A binder for this site on the PAS domain-containing protein from Pelotomaculum has to satisfy a chemically mixed surface. Exposed loop backbone, polar side chains and charges of both signs lie among a few aliphatic groups, and covering the polar atoms costs them their hydrogen bonds to water. The binder is a nanobody of 115 residues. All structures here are computed, and every effect on binding is a prediction drawn from them rather than a measurement.

Target sequence: MDRAVLISILESITHPIVFVDNQHIIRYVNKAAKEKYGKKGHLNLVGTSILQYHNDRSRKIILDTYEMLENSGEDEKLLVIKSAGQKILMRAVRDASGKLIGYYERFEP

Starting nanobody: QVQLQESGGGLVQPGGSLRLSCAASGSSISRYNAGWYRQPPGKQREWVATIDTQGKTGYADSVKGRFAISRDNAKNTVYLQMNDLKPEDTAVYYCNAAREFSVSWGQGTQVTVSS

Co-folded model of the target and the binder:
Amino acid sequence: MDRAVLISILESITHPIVFVDNQHIIRYVNKAAKEKYGKKGHLNLVGTSILQYHNDRSRKIILDTYEMLENSGEDEKLLVIKSAGQKILMRAVRDASGKLIGYYERFEP
Amino acid sequence: QVQLQESGGGLVQPGGSLRLSCAASGSSISRYNAGWYRQPPGKQREWVATIDTQGKTGYADSVKGRFAISRDNAKNTVYLQMNDLKPEDTAVYYCNAAREFSVSWGQGTQVTVSS
């Protein structure tokens, strides 16, 4: 499958996708994510650290959860439950051999 | 493809200052978000500072108020001014340049803060 086709599929997904690598650098954002975070004034996300958008508590949660996913081999872990009950989970992205290559946030209403 | 070369590391006493440079070649740094990361002895690489293409900056809490990232697009260079250095700042410092689907890293420069 052509790389351009794969990117087009990701761009067409209506949910925000922010892919973050093992160095916590944002490597890809789809159209929905650009629209969502552009409304919050967060432009030029790719190439910045996901950590710069969080306070000390949130950074610790992100880093601890990432370590748990890396060590356990699990596919996702709960990051936080918001006051309205929405769950935010860290979803592991693994290559074909099962090696962790990054993560993204997944939301449950 | 952008290539990056760090310089300006060295040995410094606590409370001292250093200015790191990250010289870019092969492409204009103006097209990239840039950052500084560090790897302390025996630890994983950790984020220090980021500057986007619009000049917006972000800092790790451990360096806020002491470190300043900047970019000079005319010189194709990114800087990290490090003031009030502490022994815990001892690390190999790496710069990066990144945009959609492209990330480049320098080779690193050693900073040692010791009395």

Numbering runs sequentially along each chain and follows no antibody scheme. Each variant is compared with the parent sequence, meaning the best design up to that point.

The first variant combines N33L in CDR1 with Y59Q in CDR2. Binder N33 hydrogen-bonds to the backbone of target N44 and V46 and rests against G47 and T48, while binder Y59 only grazes target R59. Following these substitutions, predicted binding is greatly reduced. The variant cannot be placed reliably on the target. Leucine has no side-chain donor for the loop backbone, a plausible cost, although Y59Q may contribute.

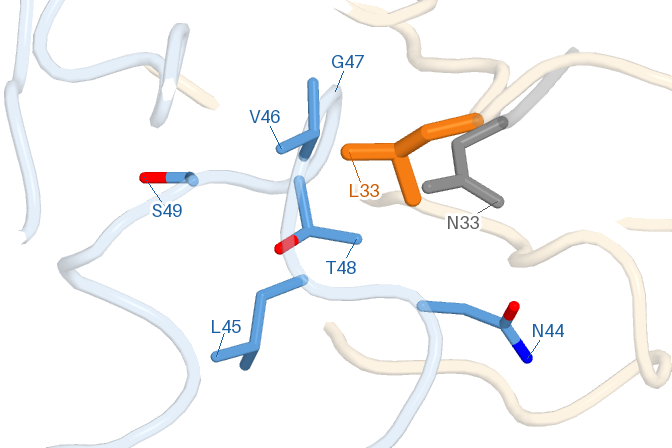
N33L laid onto the parent pose beside target residues N44 to S49, with the old side chain gray, the new one orange and the target blue. These views use one predicted model apiece and draw its polar contacts as dashes; the description keeps to bonds found in a majority of the models.

T50S in CDR2 is paired with A98I in CDR3. Binder T50 lies against target T48 and Q52 and hydrogen-bonds to the latter, and binder A98 sits on target G47. Here the pair sharply lowers predicted binding. No dependable complex emerges. Serine keeps the hydroxyl but gives up a methyl group, and isoleucine may be too large for the space over G47; either could be responsible.

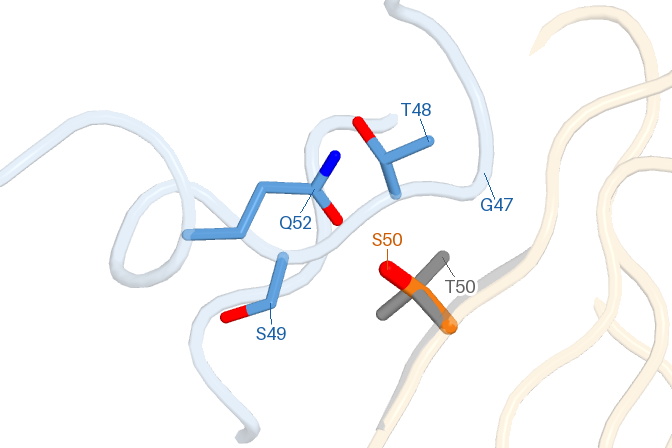
T50S laid onto the parent pose near target G47, T48, S49 and Q52.

N33L returns with A98P, replacing the two binder residues that touch target G47, one of them also bonded to the loop backbone. This binder is predicted to bind far more weakly than the parent sequence. Its position is unresolved. Both leucine variants behave alike, which suggests a need for polarity at position 33, but proline could independently distort CDR3.

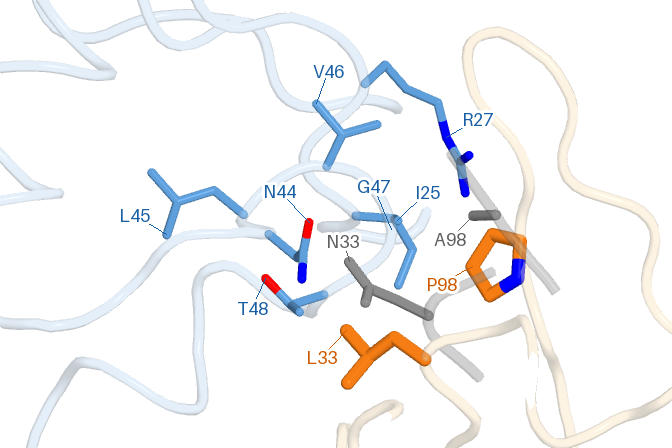
N33L and A98P with target I25, R27 and N44 to T48.

The next variant carries T50D and N96D. Binder T50 contacts target T48 and Q52, whereas N96 in CDR3 merely brushes target I25. Against the parent sequence, the predicted advantage lies heavily with the parent. The model settles on no trustworthy arrangement. Both substitutions put carboxylates beside uncharged target groups, where shedding water would probably go uncompensated.

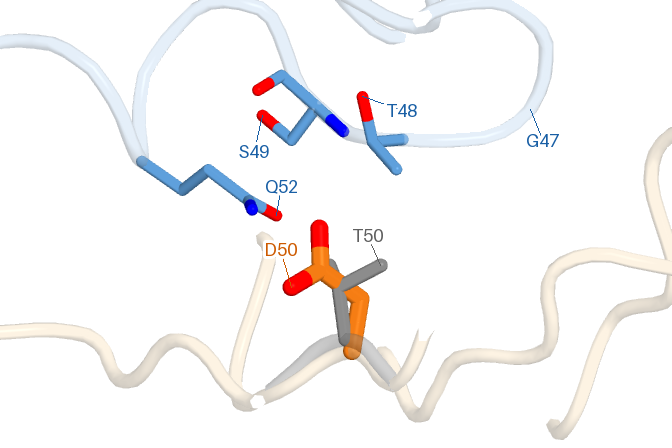
T50D laid onto the parent pose near target G47, T48, S49 and Q52.

R99N and V103S both alter CDR3. Binder R99 makes only glancing contact with target V46, and V103 leans on target R27. Under these substitutions, the interface is predicted to become stronger. The backbone of N99 now hydrogen-bonds to target R27, S103 keeps the contact that valine made, and binder N96 settles against target I25. Removing a positive charge near R27 and shrinking its neighbor may let CDR3 approach the target strand, though the two effects cannot be separated. Both substitutions enter the parent sequence.

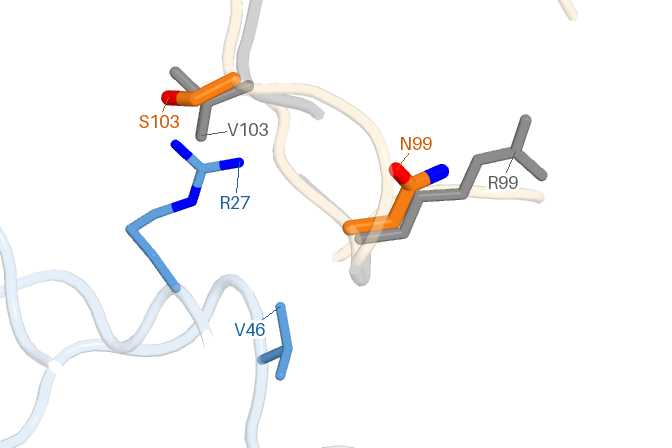
R99N and V103S with target R27 and V46.

N33S is tested alone, replacing the asparagine that bonds to the backbone of target N44 and V46 and touches G47 and T48. The substitution amounts to a predicted upgrade to binding. S33 retains the hydrogen bond to V46 and the contact with G47, and binder D52 rests against target N44. Serine reaches less of the target than asparagine does, so the gain probably reflects fit, with a short hydroxyl serving the backbone without crowding the loop. N33S is carried forward.

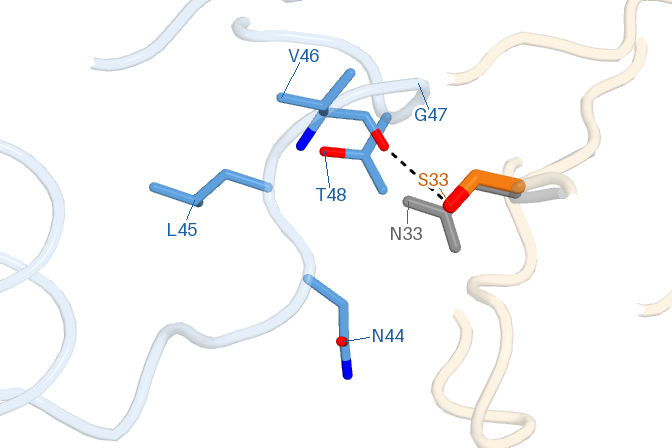
N33S with target residues N44 to T48.

S33N restores the asparagine, now alongside D52N in CDR2. In the parent sequence, binder S33 bonds to the backbone of target V46 and touches G47, and binder D52 lies against target N44. Following the two substitutions, predicted binding falls steeply. N33 recovers its original contacts and binder E100 meets target V46, but N52 only skims target L43. The result agrees with the preference for serine at position 33 and leaves the effect of D52N open.

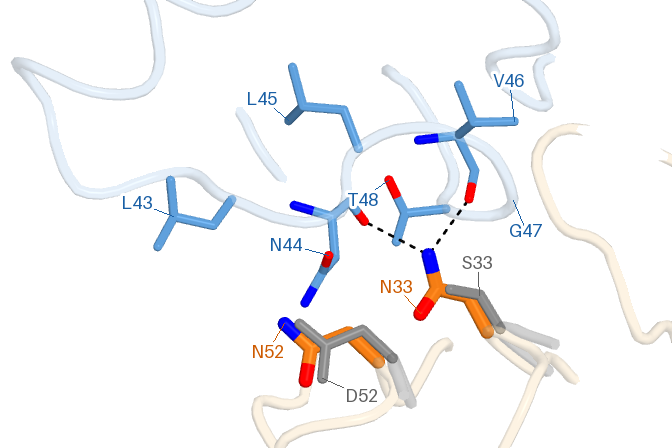
S33N and D52N with target residues L43 to T48.

D52N is next combined with Q54G. Binder D52 rests on target N44, which Q54 touches only lightly. Here the pair raises predicted binding. N52 keeps the N44 contact and adds a hydrogen bond to the backbone of target L43. G54 remains peripheral, and binder N96 loses its hold on target I25. An amide can donate to a backbone carbonyl as a carboxylate cannot, and glycine may ease the CDR2 turn, so either could help. Both substitutions join the parent sequence.

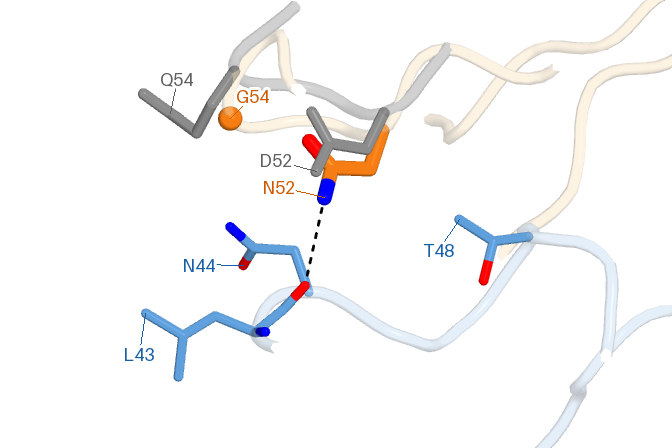
D52N and Q54G with target L43, N44 and T48.

N52D and N99I replace two hydrogen-bonding residues: binder N52 engages the backbone of target L43 and touches N44, and the backbone of N99 engages target R27. This binder is expected to bind more weakly than the parent sequence. D52 keeps only the N44 contact, and I99 just grazes target R27 and V46. Elsewhere, binder K56 bonds to the backbone of target G41, E100 meets target Y28, and F101 pairs backbone to backbone with target R27. These gains apparently fail to offset the changes at the two asparagines.

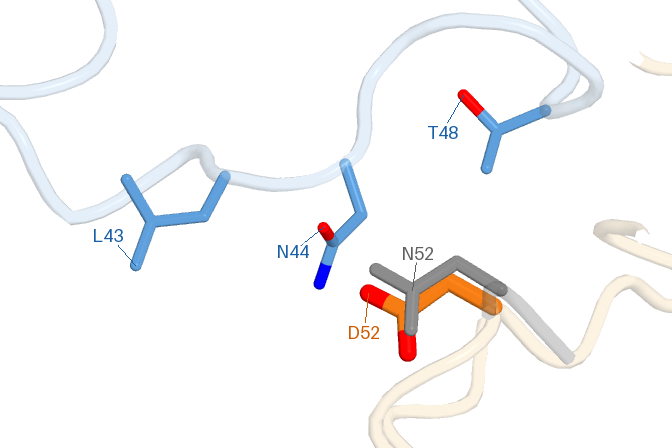
N52D with target L43, N44 and T48.

S102K and S103D introduce opposite charges into CDR3. Binder S102 hydrogen-bonds through its backbone to target R27, and S103 lies against the same arginine. In predicted binding, the parent sequence holds a wide advantage. K102 preserves the backbone bond and D103 forms a salt bridge with R27, but D103 also comes close to target D21, and binder T50 loses its bond to target Q52. Repulsion from D21, or a lysine near R27, may outweigh the new ion pair.

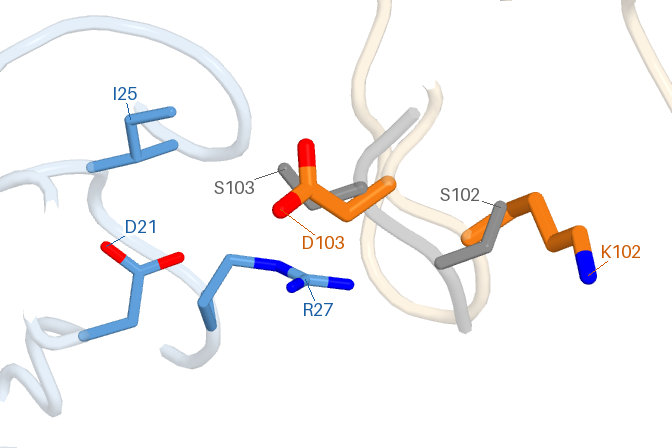
S102K and S103D with target D21, I25 and R27.

Y59A accompanies S103T. Binder Y59 has only marginal contact with target R59, while S103 rests on target R27. Under these substitutions, the modeled interface becomes weaker. A59 and T103 make much the same contacts as their predecessors, and binder K64 now sits near the like charge of target R59. That repulsion may matter, as may a branched side chain at position 103, recalling the original valine, but the contacts offer no firm explanation.

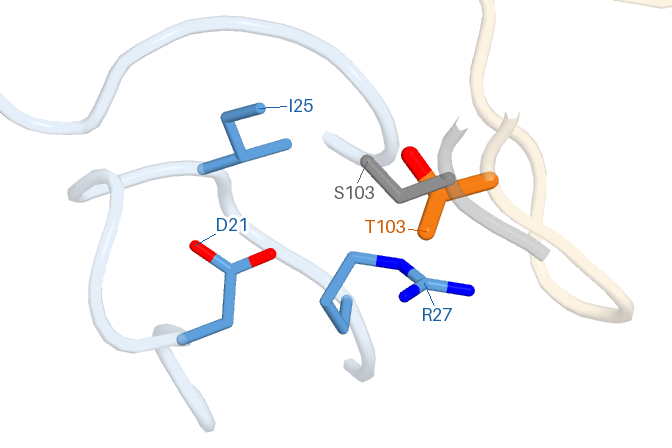
S103T with target D21, I25 and R27.

S103R alone replaces the serine lying against target R27. It represents a severe downgrade to predicted binding. No reliable docking is obtained. A long cationic side chain beside R27 probably brings both crowding and repulsion, which the nearby target D21 does not appear to relieve.

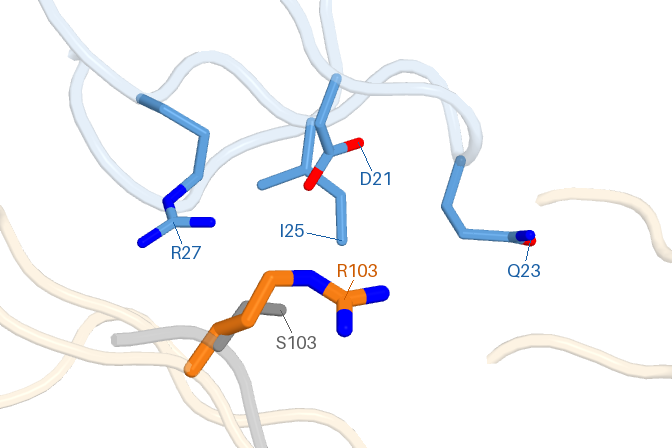
S103R laid onto the parent pose near target D21, Q23, I25 and R27.

K56T in CDR2 is joined by E100L in CDR3. Both original residues are peripheral, with binder K56 brushing target G41 and E100 brushing target R3, R27 and V46. Following the substitutions, predicted binding is much reduced. T56 meets target T48, L100 nestles against target F19, R27 and Y28, and the nanobody shifts. Binder N52 now bonds to the backbone of target N44 and V46, but S33 loses its bond to V46, T50 leaves T48, and Y37 moves from target I25 to Q23. The new hydrophobic contact seems to come at the expense of the established fit.

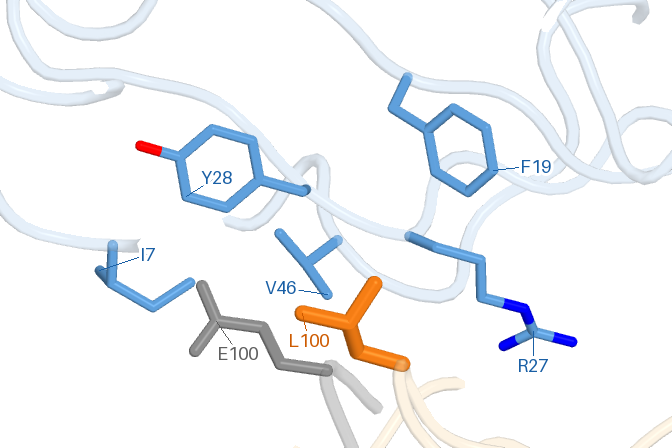
E100L with target I7, F19, R27, Y28 and V46.

G58Y is paired with S102D. Binder G58, in CDR2, lies just within reach of target Q52, and the backbone of S102 bonds to target R27. Here the pair lowers predicted binding substantially. The binding geometry is left uncertain. A tyrosine ring may not fit where glycine sat, and aspartate could disturb CDR3, but neither is tested alone.

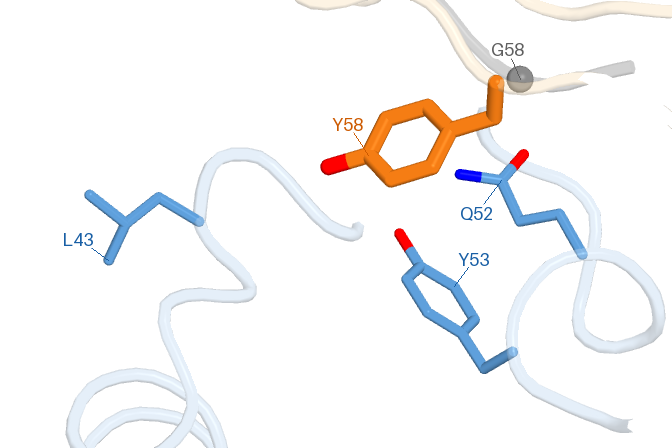
G58Y with target L43, Q52 and Y53.

T53R and T57L alter CDR2, where binder T53 lightly touches target N44 and T57 lightly touches target Q52. This binder is predicted to bind about as strongly as the parent sequence. R53 only grazes target V46, and L57 makes no persistent contact. Both side chains probably point mostly into solvent, and the parent sequence is retained.

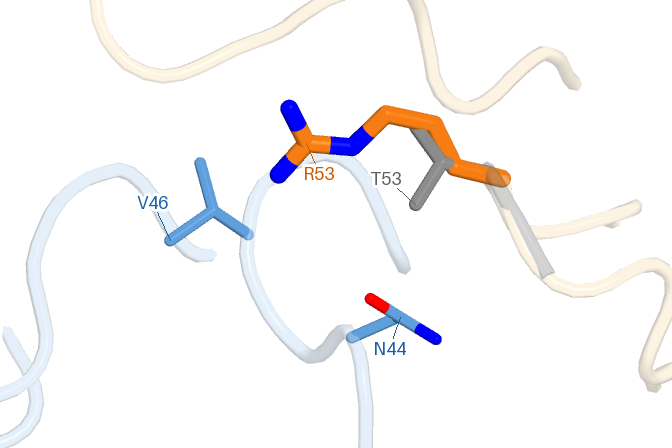
T53R with target N44 and V46.

N99F and F101Y change CDR3. The backbone of binder N99 bonds to target R27, and F101 has only slight contact with target R3 and R27. The computed comparison strongly favors the parent sequence. The variant finds no well-defined position. As with isoleucine, a hydrophobic side chain at position 99 may upset the loop shape that presents its backbone to R27, although the added hydroxyl at position 101 could also contribute.

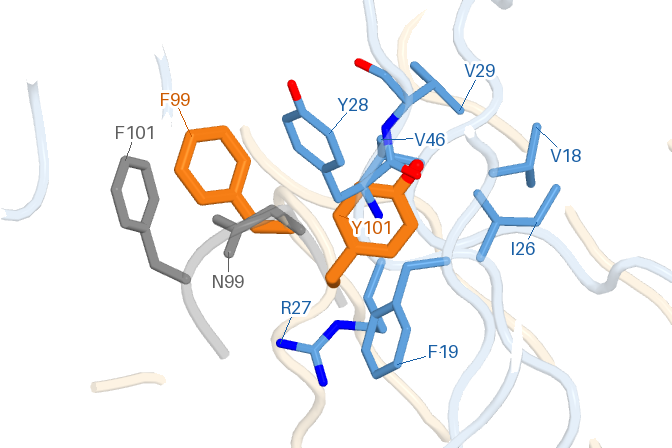
N99F and F101Y laid onto the parent pose near target V18, F19, I26 to V29 and V46.

The best design overall carries N33S, D52N, Q54G, R99N and V103S. It is predicted to bind far better than the starting nanobody, and its interface is modeled with confidence.

Final nanobody: QVQLQESGGGLVQPGGSLRLSCAASGSSISRYSAGWYRQPPGKQREWVATINTGGKTGYADSVKGRFAISRDNAKNTVYLQMNDLKPEDTAVYYCNAANEFSSSWGQGTQVTVSS

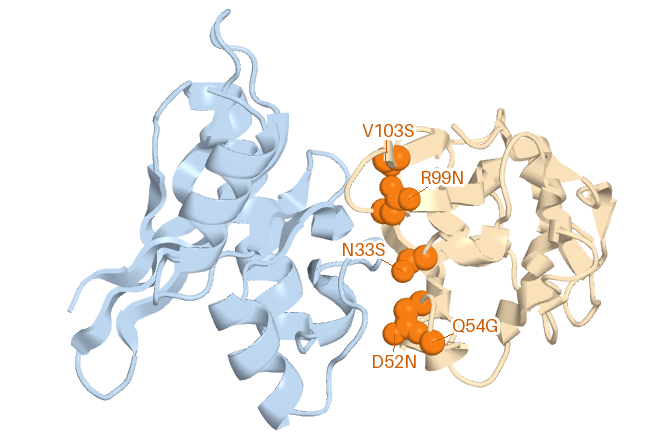
The final complex, with the target pale blue, the binder pale orange and the side chains that differ from the start as orange spheres.

For this target, the predictions favor compact, neutral, polar residues facing the loop from L43 to T48: binder S33 for the V46 backbone, N52 for the L43 backbone, and T50 against T48 and bonded to Q52. At target R27, they favor a CDR3 that hydrogen-bonds through the backbone of N99 and S102, with a small serine at position 103. Only the preferences for serine over asparagine at position 33 and over arginine at position 103 rest on single substitutions.

The framework supplies aromatic packing, with binder Y37 on target I25, W105 on Q23 and I25, and W47 on S49, L51 and Q52. Binder D61 forms a salt bridge with target R59 despite the nearby target D56. These framework residues are never varied, so their importance is inferred from contacts alone. Binder positions 53 and 57 appear tolerant. The predictions disfavor variants with larger or hydrophobic side chains at positions 33, 58 and 98 to 100, or with new charges at positions 50, 96, 102 and 103, even when these bring an extra salt bridge or hydrophobic contact.